Interviewer: The target is a TetR family transcriptional regulator from Cellvibrionales: MTTIKKTYHHGDLRRSLLDEAVEMIDELGFEGISMRKLADRVGVSRTALYHHFDSKQALLCAVAEDGFIHYTEILGRVARLSSGCHELRMRAYVAAYIDFAMEHSAYYDLMFGREIWKQAAASDSLKEVSYAAFKGFVKTVEQWQREGVLPMTADALRYSQVVWACLHGLSRLLIDGIYVDRGAREGMIDMATQILIQNLGKD

The starting minibinder is: DSEDDLSPKDKALLAIYKKMFTIIVGATDKYGDDADELEDEVMEFIFGTMKGNPLLKKMFFKFMDAWAAENQ

Predicted complex (target, then binder):
């Protein structure tokens, strides 16, 4: 017997499918999600689902795109905070990055995971959105360098790439549960902040 | 646009895809989790082979919409 009144409530079906897909990935992992289960959980026909996403891969790319949009909005807002000392501003950003990665790990795993990128399965739209997110980050780093929050460097692009790699690596290790110490998250946020704001060599 | 506008090759493909869809959806409706991965793979194959062929894709969607109306 089908669930009574599991019919999709009117509104943005695409949004409902994306939100439920994230919840399913969080609960079941990538292996546990299927187009049939997603349609059932939203309360729509499988055919209605295929009108929006014609494959599981297209669905996963759309979730990753959604992830980059949320990521950019949240981190962009934090990056534009102009009050407080440089340390507090940078710590807020580092914390927001790691908080996003840990609290939204289903999005994070898709945004930076093998399921999409290694198999060359990323859609053109996802490539565009992800590239825009990286360009936005580089502009943010350049602004922080101009304001004296981060050290000036000869190659702001390479500096930005390394900063992002460091934040990603810390986040990945925390998500994967490598660090079991209860203070590891806060200690890493503090140390990453200190490393980023220090002028290397004081040249 | 109608199925008559399809090439002979595309008409044959559409007929095959209709049968594949009916069989695989019936299998997953009956067997659930045991067949879910297979449905995902079959549907990805079908839509993948229709890439760059909007008329074929349109006719397949018309079929699926009719199927959904009969099987709600």

Designer: All structures and outcomes here are computed predictions, with no experiment behind them.

Interviewer: How does T28D/D29W, in the binder's first helix, fare?

Designer: It ranks about level with the starting design, which remains the parent. Both positions let go of target R46, losing a hydrogen bond and a salt bridge. The backbone of binder V25 bonds to that arginine instead, which may compensate.

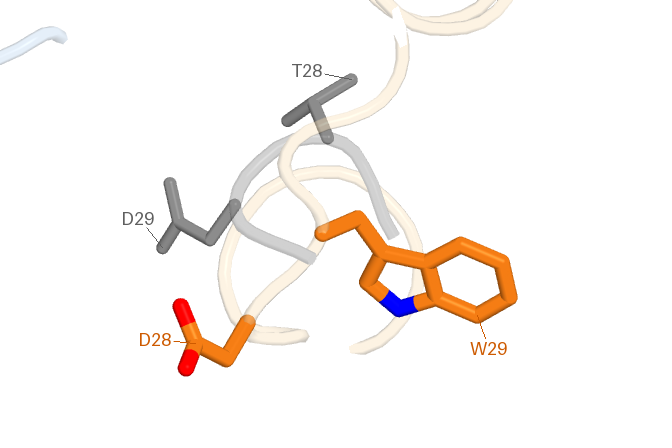
T28D/D29W, with the old binder laid onto the new pose; close-ups show old side chains gray, new ones orange and any target residues blue. Throughout, dashed lines are the polar contacts of just the one model drawn; the text follows the consensus of the predictions, so the two can differ.

Interviewer: What about D29S/F61L, which also alters helix 3?

Designer: It is predicted to be tolerated, without displacing the parent. Serine gives up the salt bridge to target R46. Leucine, smaller than phenylalanine but still hydrophobic, leaves target Y50 yet stays against H51, which apparently suffices.

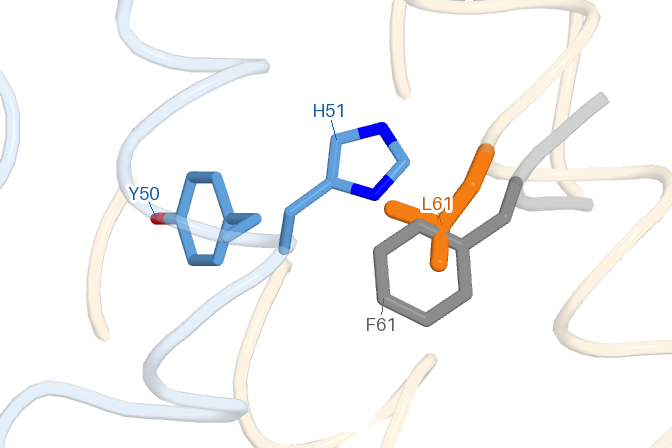
F61L beside target Y50 and H51.

Interviewer: And Y17L/T28S, both in helix 1?

Designer: That ranks better and becomes the parent. Position 17 has no lasting target contact either way, and serine only grazes target R36 and R46, where threonine hydrogen-bonded to R46. Binder D40 and K57 also lose interactions, so the contacts don't explain the gain.

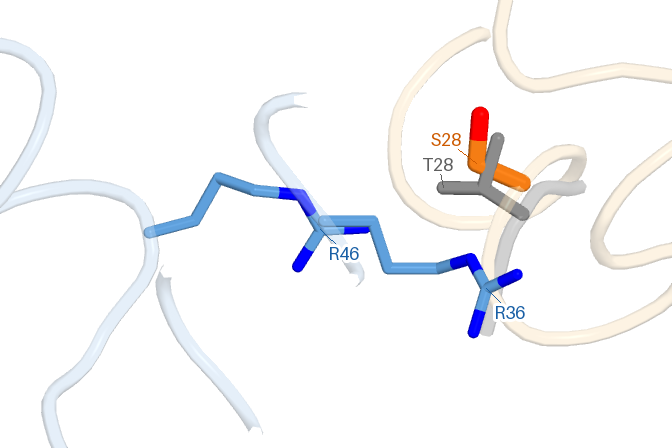
T28S with target R36 and R46.

Interviewer: What does Y31V/G48K do, in helices 1 and 2?

Designer: The ranking hardly moves, and the parent stays. Neither position engages the target before or after, although binder K57 regains its salt bridge to target D54.

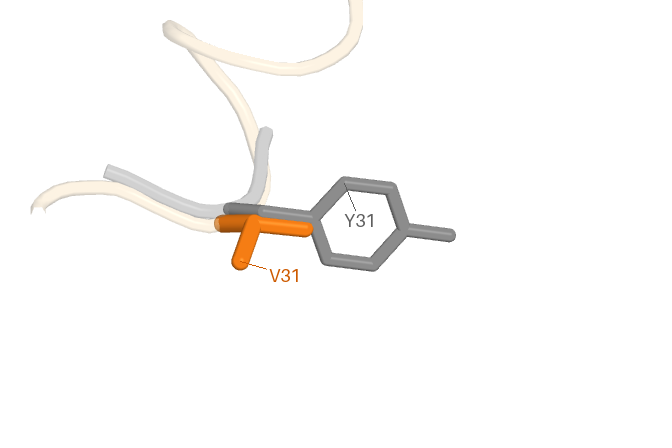
The binder around Y31V.

Interviewer: How does D29S/F61I compare?

Designer: The calculation disfavors it. Serine trades the salt bridge with target R46 for a hydrogen bond, isoleucine leaves target Y50 and scarcely reaches H51, and binder M64 loses its backbone hydrogen bond to target T47. Isoleucine's branching near the backbone may fit less well than leucine's shape, though that candidate had a different parent.

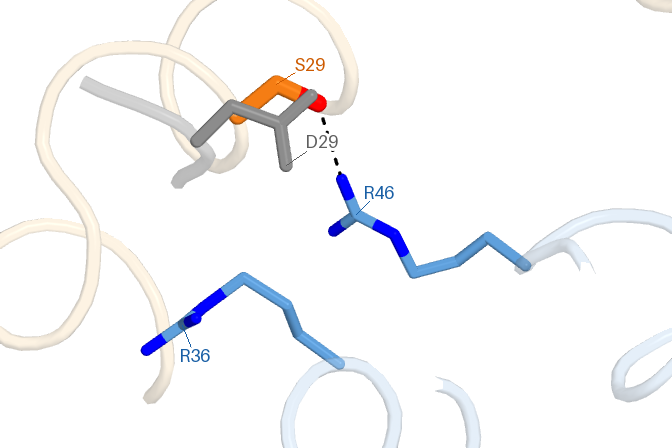
D29S near target R36 and R46.

Interviewer: What happens with D33Q/D36W/K57H, across helices 2 and 3?

Designer: It is expected to be a weaker binder. Binder D33 bridged to target R36 and K37, while D36 bridged to R36 and hydrogen-bonded to S34. Glutamine holds nothing, tryptophan merely lies against the two basic residues, and histidine loses a faint contact with target D54. This positive patch probably prefers acids.

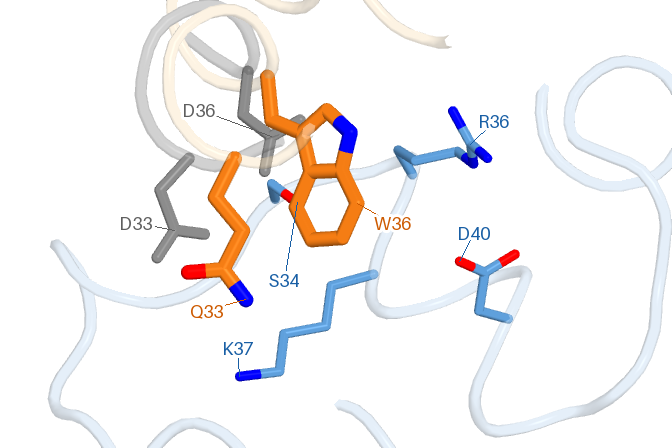
D36W and D33Q with target S34, R36 and K37.

Interviewer: And F21Y/D65Q, in helices 1 and 3?

Designer: The pair is predicted to be tolerated but isn't kept. Tyrosine brushes target R46, and glutamine exchanges the hydrogen bond to target H51 for a glancing contact with T47. Binder E39 and M64 lose hydrogen bonds too, perhaps offset by binder D40 returning to target S34 and M35.

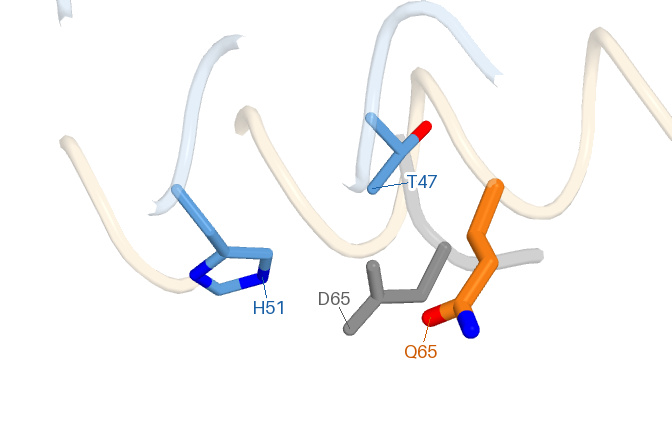
D65Q with target T47 and H51.

Interviewer: What of G32L/D65E, which includes the loop after helix 1?

Designer: It ranks worse. Leucine rests on target R36, which glycine hardly reached, but the longer acid loses the bond to target H51. Since glutamine lost that bond without an overall penalty, I suspect the loop glycine matters, as it allows backbone angles that strain other residues.

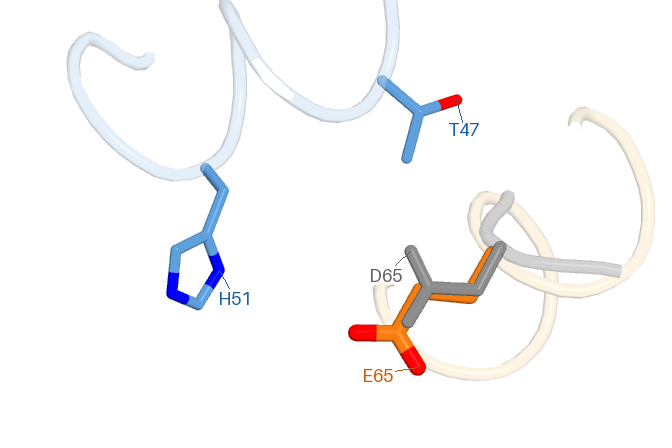
D65E beside target T47 and H51.

Interviewer: Where does F21V/F61Y land?

Designer: About even, so the parent stands. Valine makes no steady target contact. Tyrosine keeps a ring against target H51 and hydrogen-bonds to the backbone of Y50, so it seems a workable substitute for phenylalanine.

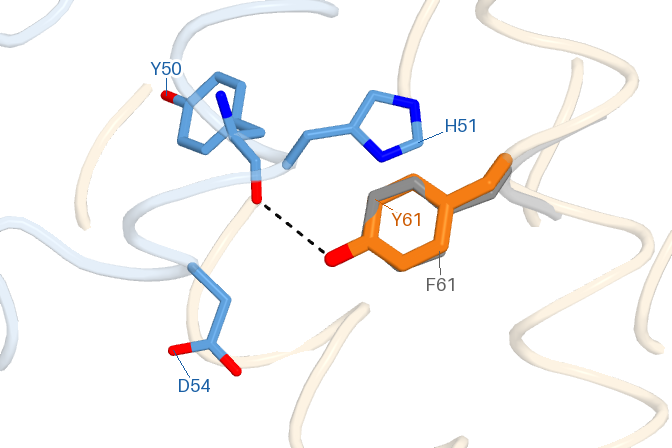
F61Y among target Y50, H51 and D54.

Interviewer: And F21L/G32D?

Designer: It is predicted to be damaging. Aspartate gains a salt bridge to target R36 and leucine stays off the target, while binder M64 loses its bond to target T47. An added charge pair may not repay the loss of glycine, though the two changes aren't separated.

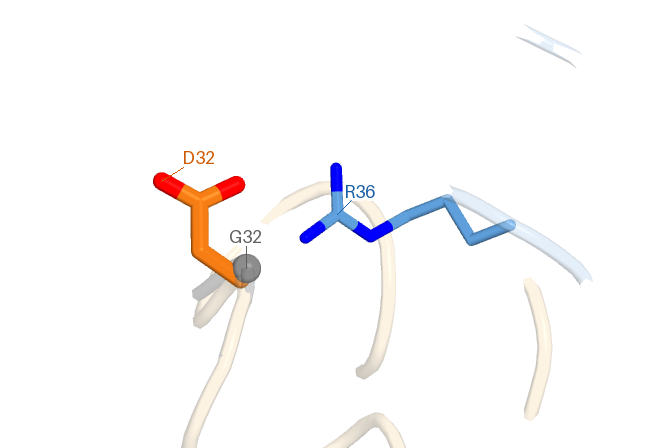
G32D with target R36.

Interviewer: How about F21V/D29N/D65P?

Designer: This candidate ranks worse. Valine again makes no contact, asparagine drops the salt bridge to target R46, and proline drops the bond to target H51. Proline also lacks a backbone NH and may distort helix 3, where neighboring M64 loses its hydrogen bond to target T47.

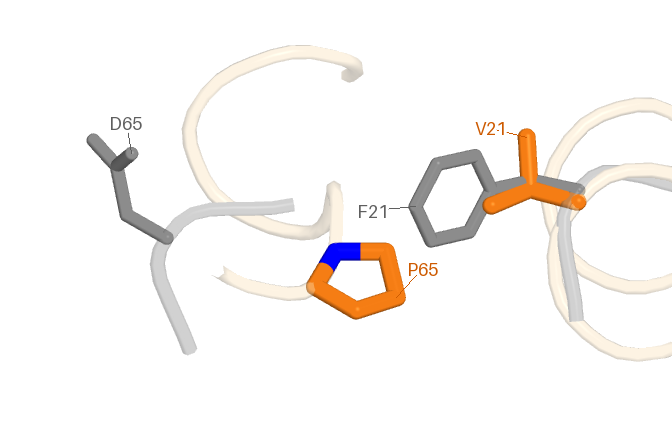
D65P and F21V, with the old binder superimposed on the new pose.

Interviewer: What comes of D29K/M43Y, in helices 1 and 2?

Designer: It is expected to be a much weaker binder. Lysine loses the bridge to target R46 and may repel it. Tyrosine sits against target Y50 as methionine did, but binder E39 loses its hydrogen bond to that residue, possibly through crowding. Either change could be responsible.

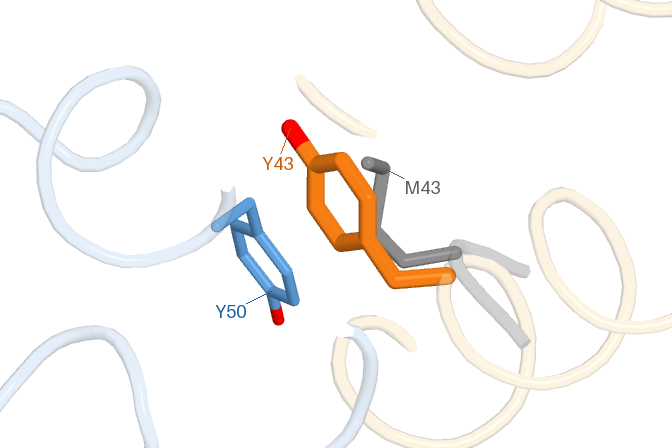
M43Y against target Y50.

Interviewer: And E41K/G48K, both in helix 2?

Designer: The calculation favors it, making it the new parent. Neither position holds the target before or after, so contacts offer no explanation. G48K brought no gain alongside Y31V, which hints at E41K or the combination without proving either.

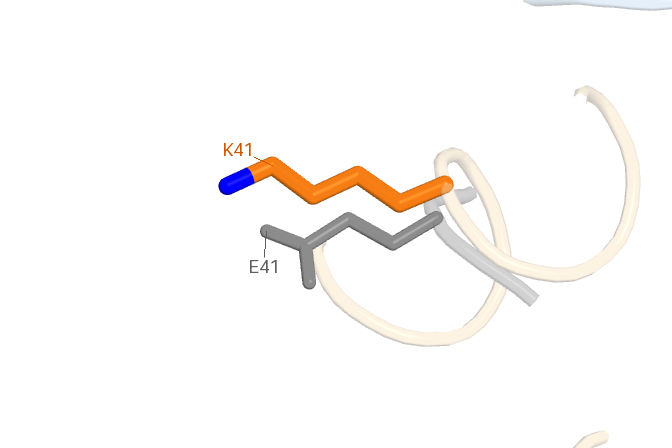
The binder around E41K.

Interviewer: What about V25L/G32F/D40L, running from helix 1 into helix 2?

Designer: It ranks far worse. Position 25 still only skims target R46, phenylalanine leans on target R36, and binder L40 touches target M35 as well as K56. Meanwhile binder F61 leaves target Y50, and M64 loses its bond to target T47. Added bulk, or losing the glycine, may shift the whole fit.

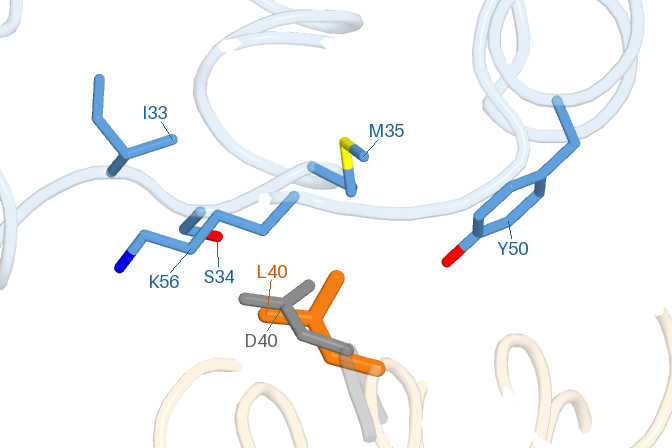
D40L with target S34, M35, Y50 and K56.

Interviewer: How does I16A/F45K do, in helices 1 and 2?

Designer: It is predicted to be neutral and isn't carried forward. Neither site has a stable target contact with either side chain, which may be why removing two large hydrophobic groups matters little.

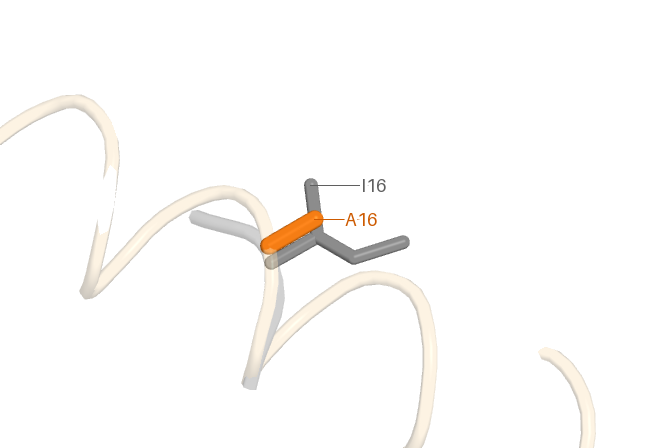
The binder around I16A.

Interviewer: And E39V/D65H, in helices 2 and 3?

Designer: That is disfavored by the calculation. Binder E39 lay along target R46, paired with its charge and hydrogen-bonded to Y50; short, nonpolar valine does none of this. Histidine settles on target T47 instead of bonding to H51. Losing the glutamate is plausibly costly, though it isn't tested alone.

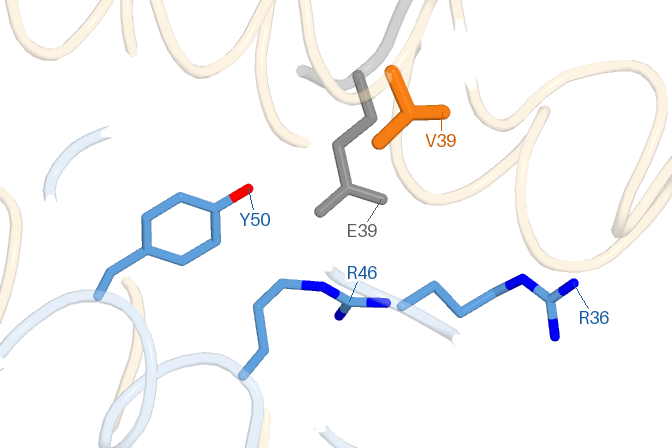
E39V with target R36, R46 and Y50.

Interviewer: What does M43T/F63D/A66K give, in the same two helices?

Designer: It is predicted to be advantageous and becomes the parent. Threonine keeps methionine's contact with target Y50 and adds a hydrogen bond, while positions 63 and 66 remain off the target. Binder F21 now meets target Y50, V25 meets target R46, and S28 makes a backbone hydrogen bond to target R36. A smaller residue at 43 may let helix 1 approach, but the three changes share the credit.

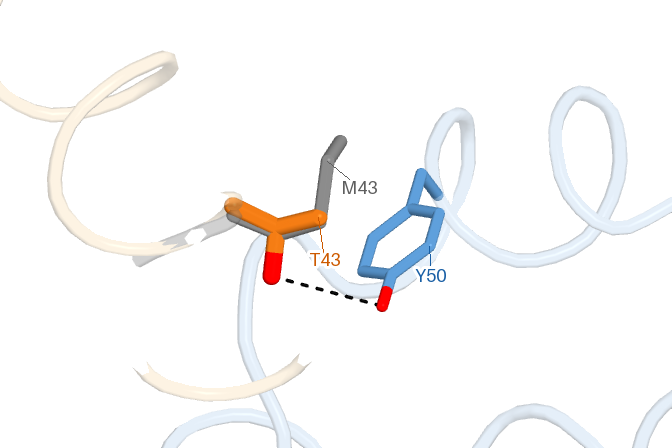
M43T beside target Y50.

Interviewer: Which design is best overall?

Designer: The one carrying Y17L/T28S/E41K/M43T/G48K/F63D/A66K, which ranks far better than the start and has a confidently predicted interface: DSEDDLSPKDKALLAILKKMFTIIVGASDKYGDDADELEDKVTEFIFKTMKGNPLLKKMFFKDMDKWAAENQ

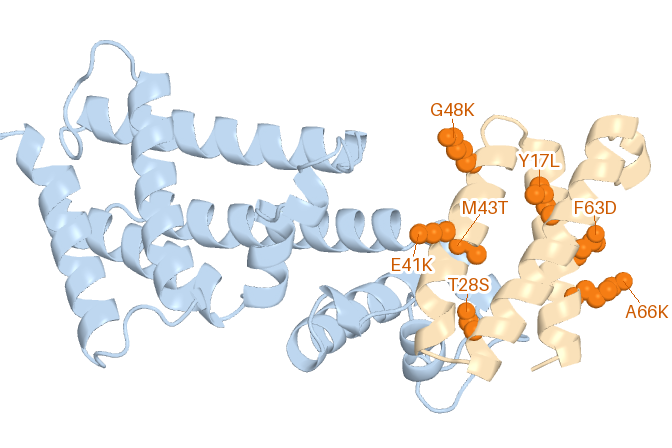
The final complex, with the target pale blue, the binder pale orange and side chains that differ from the start as orange spheres.

Interviewer: So what does this target want from a binder?

Designer: The predictions favor acids facing its basic residues: binder D33 and D36 at the target's R36 and K37 patch, and binder E39 at target R46, supported by the more dispensable D29.

Around target T47, Y50 and H51, they favor hydrophobic packing from binder F21, F47, F61 and M64, with hydrogen bonds from the small T43, D65 and the M64 backbone. Leucine or tyrosine at 61 and glutamine at 65 appear tolerable. Positions away from the interface also deserve attention, since every improvement includes one.

They argue against replacing G32, stripping the acids at 33, 36 and 39, or using lysine at 29, tyrosine at 43, isoleucine at 61 or proline at 65. Each of those warnings is an inference from changes made together.